Researcher: The target is the leucine-rich PPR motif-containing protein, mitochondrial-like, from Wasmannia auropunctata.

Target sequence: LNVSIQNIIRYANDFVDSSCSRQALTDVGQIGLKLGREKLCFAIFEAMRCKGIEIRPHFYWPLLIASRNKGEAKIYSLLKSMTDADVEMDFDTLLHYVYPYINTARPIDTLQRLQLCNIPKVIMFTPLLSFLLQHNR

Starting binder sequence: SGIKAIVKLIRKLFDKMFDDEELEKLAKEVLKDFQEEYEKAKSEKEKKKVEKKFLKRMKKILKLAKN

Modeller: Every structure here, and every gain, loss or tie, is a computed estimate rather than a measurement.

Researcher: The first candidate is I6L/A27V. In the binder, I6 on helix 1 rests against target N136, while A27 on helix 2 has no regular target partner. What happens?

Modeller: Predicted affinity is far lower than for the starting design, and the binder has no reliable placement on the target. Both substitutions preserve hydrophobic character but alter shape, which might disturb packing. Neither can be singled out.

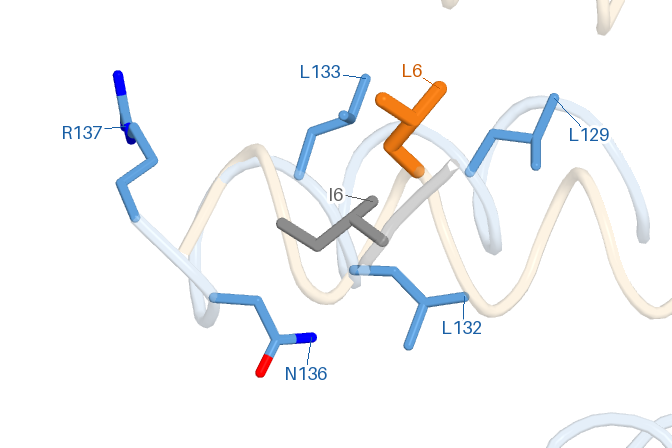
I6L is overlaid on the earlier design's pose near target L132, L133 and N136, with the old side chain gray, the new one orange and target residues blue. The close-ups each come from a single predicted structure, whose polar contacts are dashed; the discussion ignores those that don't recur across predictions.

Researcher: What about L13K/K59R? L13 on helix 1 sits against target P107, I108 and F125, and K59 on helix 3 just grazes target T126.

Modeller: The pair is computed to be strongly unfavorable, with no trustworthy bound arrangement. A plausible cause is that lysine brings a charge into a nonpolar patch, where shedding its water is costly, though K59R could contribute.

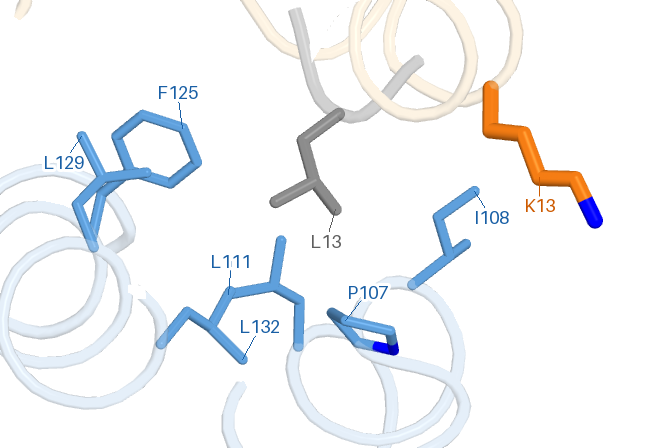
L13K is overlaid on the earlier pose beside target P107, I108 and F125.

Researcher: L13W/M58F changes the same leucine, along with a helix 3 methionine that touches target L129. How does it fare?

Modeller: Predicted affinity is much lower, and the complex is too uncertain to read contacts from. Two bulky rings may overcrowd a surface that accommodates leucine and flexible methionine. The starting design remains the incumbent.

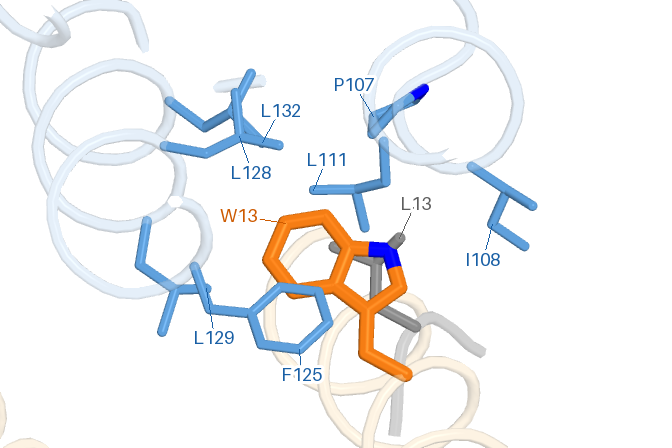
L13W is shown with target P107, I108, L111 and F125.

Researcher: In M17F/K48Q, the helix 1 methionine lies against target K121 and F125, and the helix 3 lysine has no lasting target contact. What is the result?

Modeller: This is computed to be favorable and becomes the incumbent. F17 keeps both partners, and Q48 has none. Binder I6 gains target L133 and binder L9 gains target L132, while binder L55 loses target L129. A rigid ring may fit the lysine's hydrocarbon stem and the neighboring phenylalanine better, but its effect is not separated from that of K48Q.

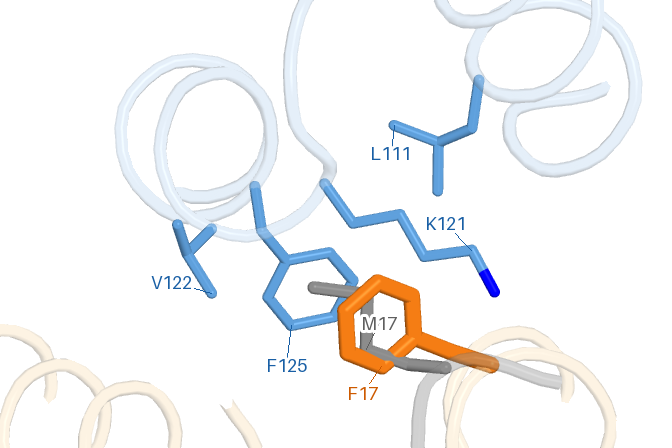
M17F is shown beside target K121, V122 and F125.

Researcher: Next is E51I/K63R, both on helix 3. Neither old residue consistently touches the target in this incumbent.

Modeller: Predicted affinity is about the same, so the incumbent stays. I51 reaches target L133, and R63 finds no regular partner. The added hydrophobic contact brings no evident net benefit.

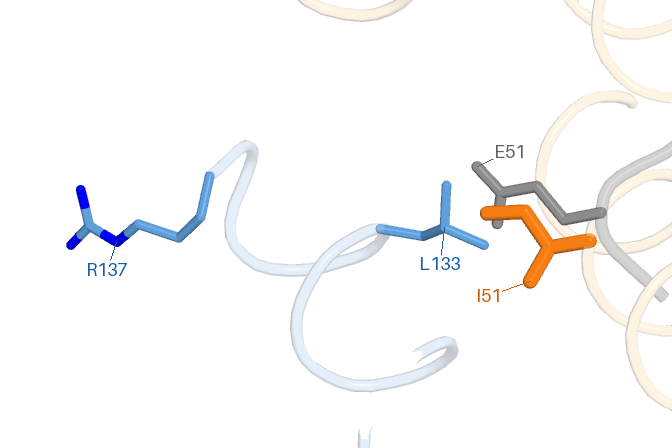
E51I is shown with target L133 and R137.

Researcher: And L13G/L62F? L13 now touches target P107, I108, L111 and F125, and L62 on helix 3 also meets target F125.

Modeller: The candidate is computed to be highly unfavorable and cannot be placed with confidence. Glycine removes the side chain and tends to loosen helices. Since lysine, tryptophan and glycine all accompany large losses, leucine's fit at 13 probably matters, although each comes with a second substitution.

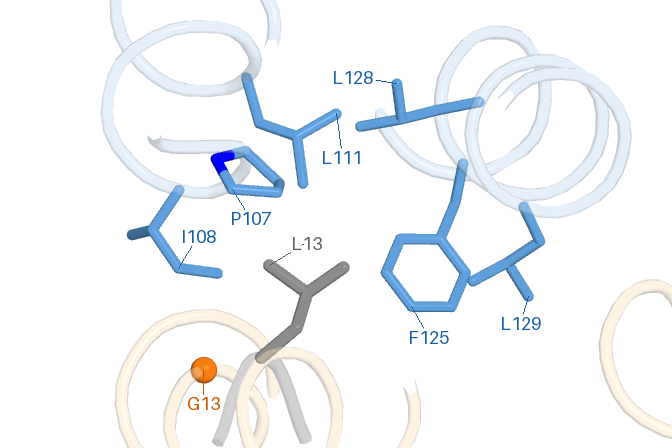
L13G is shown near target P107, I108, L111 and F125.

Researcher: What does I6K do alone? The isoleucine currently lies against target L132, L133 and N136.

Modeller: Predicted affinity is higher, and I6K joins M17F/K48Q in the incumbent. Of those partners, K6 keeps only N136. Binder F17 shifts from target K121 and F125 to I108, Q112 and Q115, and binder L9 loses target L132. Lysine may suit this more polar edge, where its stem can pack while its charge stays hydrated. The gain could also come from the rearrangement around F17.

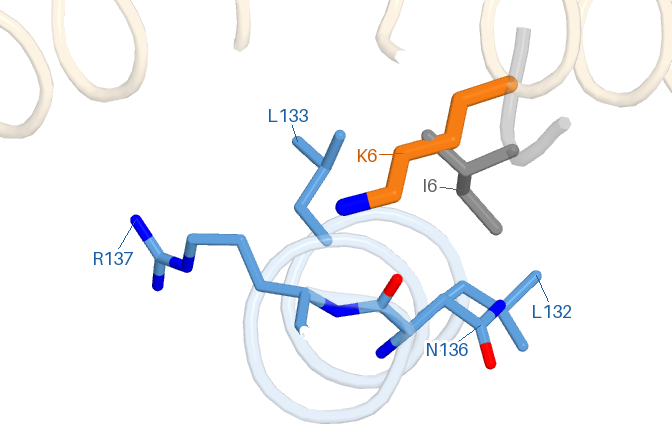
I6K is shown with target L132, L133, N136 and R137.

Researcher: Consider F18V/L55S. F18, in a binder loop, covers target K121, V122 and F125. L55 on helix 3 meets target L129 and S130.

Modeller: Together they are computed to be very unfavorable, leaving no dependable model of the complex. Both side chains shrink and one turns polar, so the likely cost is lost hydrophobic packing at either site or both.

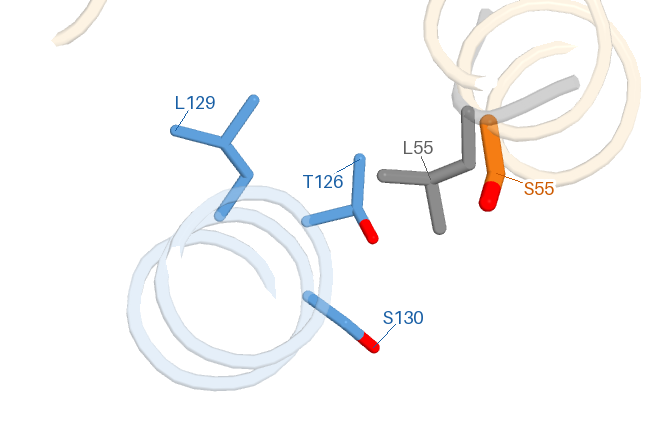
L55S is overlaid on the earlier pose near target T126, L129 and S130.

Researcher: F18L/E44D replaces that same ring, plus a helix 3 glutamate that forms a salt bridge with target R137. Where does that lead?

Modeller: To far lower predicted affinity. Neither L18 nor D44 holds on to the target. Among other shifts, binder K6 loses target N136, and binder F17 trades target Q112 and Q115 for K121. Reach seems to matter here: leucine is still hydrophobic and aspartate still acidic, but each may be too short for the old partners.

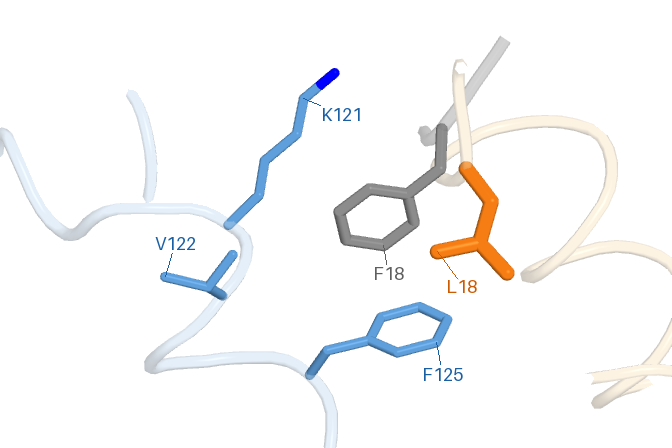
F18L is shown with target K121, V122 and F125.

Researcher: How about F34M/L55Y? F34 on helix 2 leans on target L133, and L55 on target L129 and S130.

Modeller: That combination is computed to be strongly unfavorable, and no credible bound position emerges. Tyrosine may be too bulky where serine may be too small, and both add a hydroxyl near a target leucine. Losing the F34 ring could also play a part.

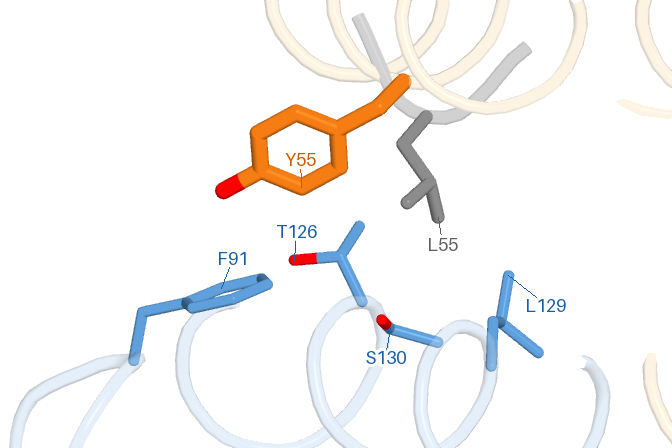
L55Y is overlaid on the earlier pose beside target T126, L129 and S130.

Researcher: K59D/L62V changes helix 3, where K59 now contacts target F91 and T126, and L62 contacts target V122 and F125. What is predicted?

Modeller: Predicted affinity is higher, so both substitutions enter the incumbent. D59 touches target T126 and forms a hydrogen bond with it, while V62 retains both of leucine's partners. Binder K63 also gains a hydrogen bond to the backbone of target V122. A carboxylate is a good acceptor for threonine's hydroxyl, and the smaller valine may let the helix settle differently, but the credit belongs to the pair.

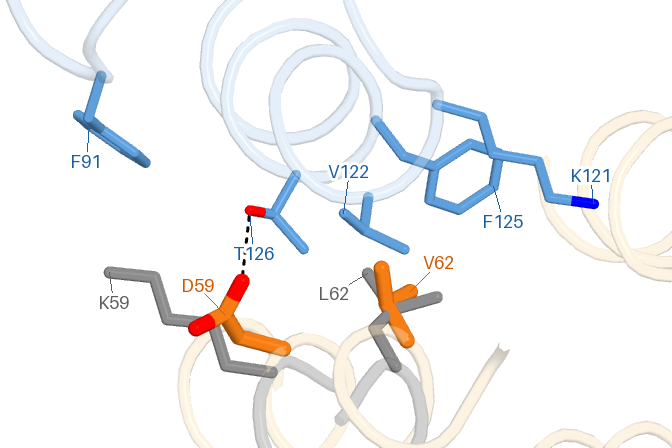
K59D/L62V is shown with target F91, V122, F125 and T126.

Researcher: G2N/D15R alters the binder's opening loop and helix 1, at positions without regular target partners. Does it matter?

Modeller: It is computed to be roughly neutral and is not kept. Neither new residue engages the target. Contacts shuffle elsewhere, with binder F17 regaining target K121 and F125 and binder K63 losing its hydrogen bond, perhaps offsetting one another.

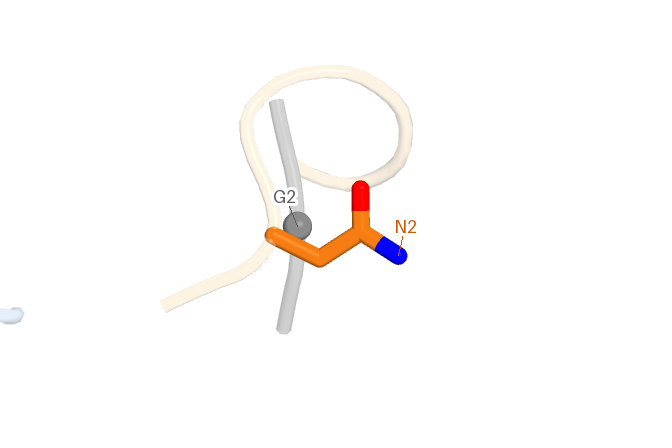
G2N is shown with no target residue near enough to draw.

Researcher: What about K49A, at a helix 3 position that makes no sustained contact with the target?

Modeller: Predicted affinity is lower. A49 has no partner either, yet binder F17 loses target I108, L111 and Q112, while binder K6 gains packing and a hydrogen bond to the backbone of target L133. The effect appears indirect, and the contacts do not explain how position 49 causes it.

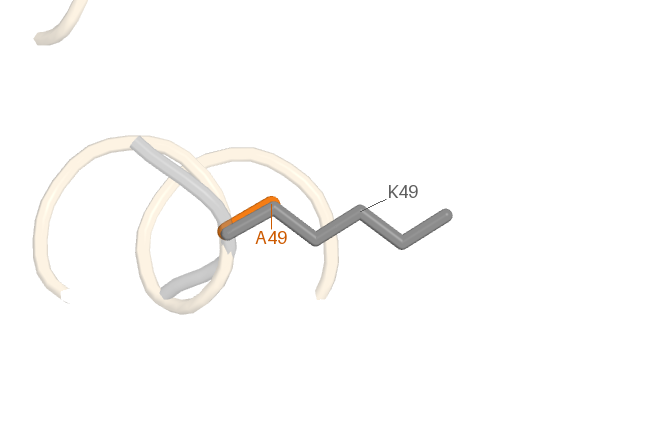
K49A is shown without any target residue in drawing range.

Researcher: And A5P/K8R, early in helix 1? Neither old residue has a steady partner on the target.

Modeller: This one is computed to be unfavorable. P5 and R8 stay off the interface, and binder F17 and K6 shift as they do with K49A. Proline lacks the backbone NH used in helical hydrogen bonds and might distort helix 1, though that remains an inference.

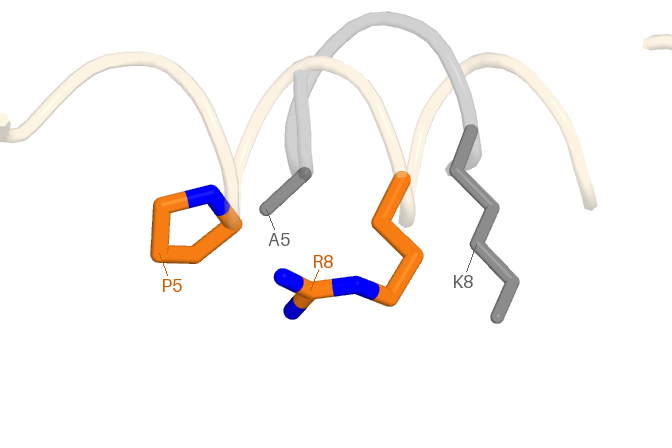
A5P/K8R is shown with no target residue close enough to include.

Researcher: In F34I/E51I, both old residues touch target L133, and in this incumbent E51 also forms a salt bridge with target R137. How does it compare?

Modeller: It has lower predicted affinity. I34 only brushes target L133, while I51 keeps that contact but cannot make the salt bridge. The earlier candidate containing E51I is neutral against an incumbent lacking that bridge, so its loss may matter here, as may the reduced packing at 34.

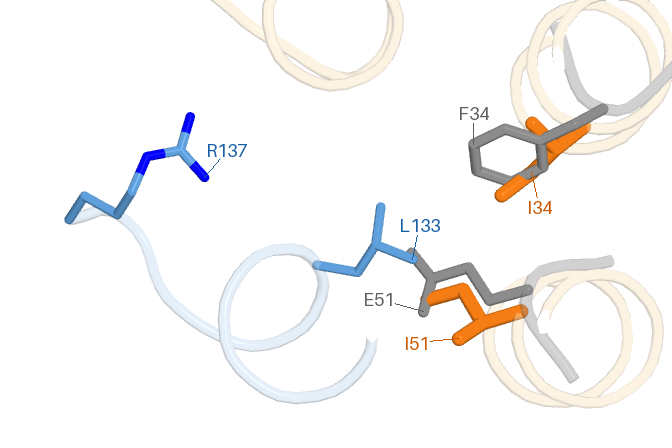
F34I/E51I is shown with target L133 and R137.

Researcher: D15R/E21P changes helices 1 and 2, at positions with no persistent target contact. What follows?

Modeller: Predicted affinity is essentially unchanged, and the incumbent stands. R15 and P21 acquire no partners. Binder L13 gains target L111 and binder L9 loses target P107, among other shifts. Proline may be tolerated because it sits near the start of helix 2, where its missing NH costs less.

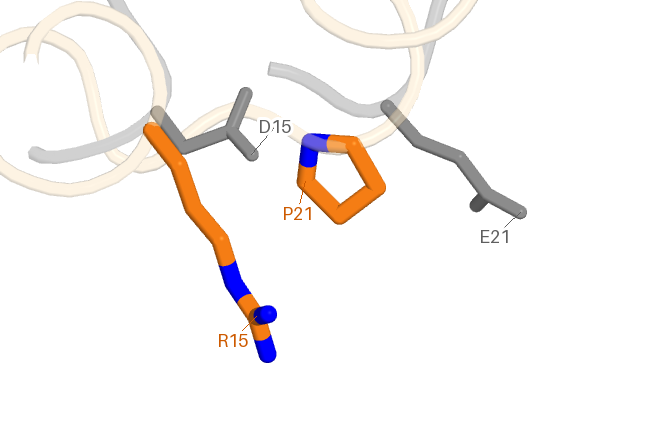
D15R/E21P is shown with no target residue near enough to appear.

Researcher: And F34L/K45A? F34 contacts target L133, while K45 on helix 3 has no regular partner.

Modeller: The pair is computed to be about neutral and is not carried forward. L34 only skims target L133. Binder K6 gives up packing against target N136 for L133, and forms hydrogen bonds to the backbones of target L132 and L133. Either these compensate or close packing at 34 is dispensable.

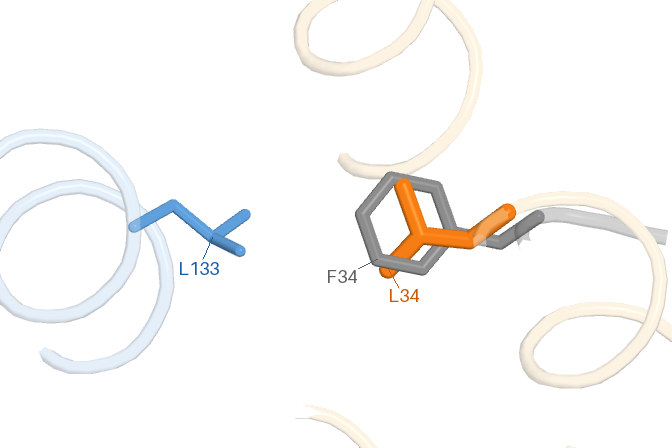
F34L is shown beside target L133.

Researcher: Which design is best overall?

Modeller: The one carrying I6K/M17F/K48Q/K59D/L62V. Its predicted affinity is far higher than the starting design's, and its interface is modelled with confidence.

Final sequence: SGIKAKVKLIRKLFDKFFDDEELEKLAKEVLKDFQEEYEKAKSEKEKQKVEKKFLKRMDKIVKLAKN

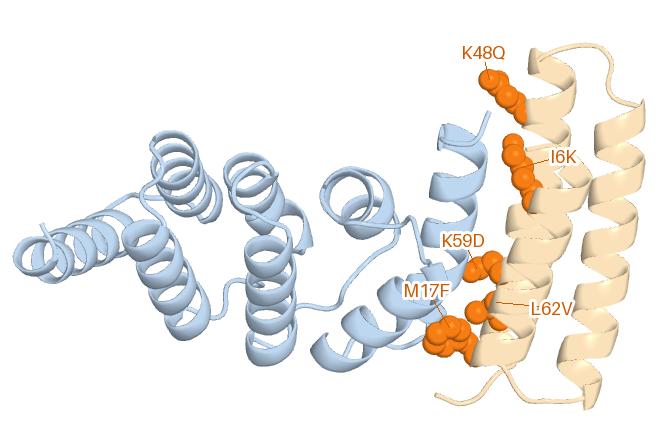
The final complex is shown with the target pale blue, the binder pale orange and the side chains that differ from the start as orange spheres.

Researcher: What does this target want from a binder?

Modeller: The predictions favor a closely fitted hydrophobic face. Binder L13 covers target P107, I108 and F125, and binder I10, F54 and L55 gather around target L129. Binder F14, F18 and V62 also meet target F125, while binder F17 reaches target I108, L111 and M124. The favored designs have leucine at 13 and 55 and phenylalanine at 17 and 18, though that evidence comes from paired substitutions.

Around this face, they favor polar side chains with suitable partners: lysine at 6 beside target N136, the only gain isolated by a single substitution; aspartate at 59 for target T126; lysine at 63 for the backbone of target V122; and glutamates at 44 and 51 for target R137.

They argue against charge or large size changes in the hydrophobic center, shortening 18 and 44 together, and giving up the salt bridges. They also favor keeping binder K49 and avoiding A5P/K8R, even though those positions lie outside the interface.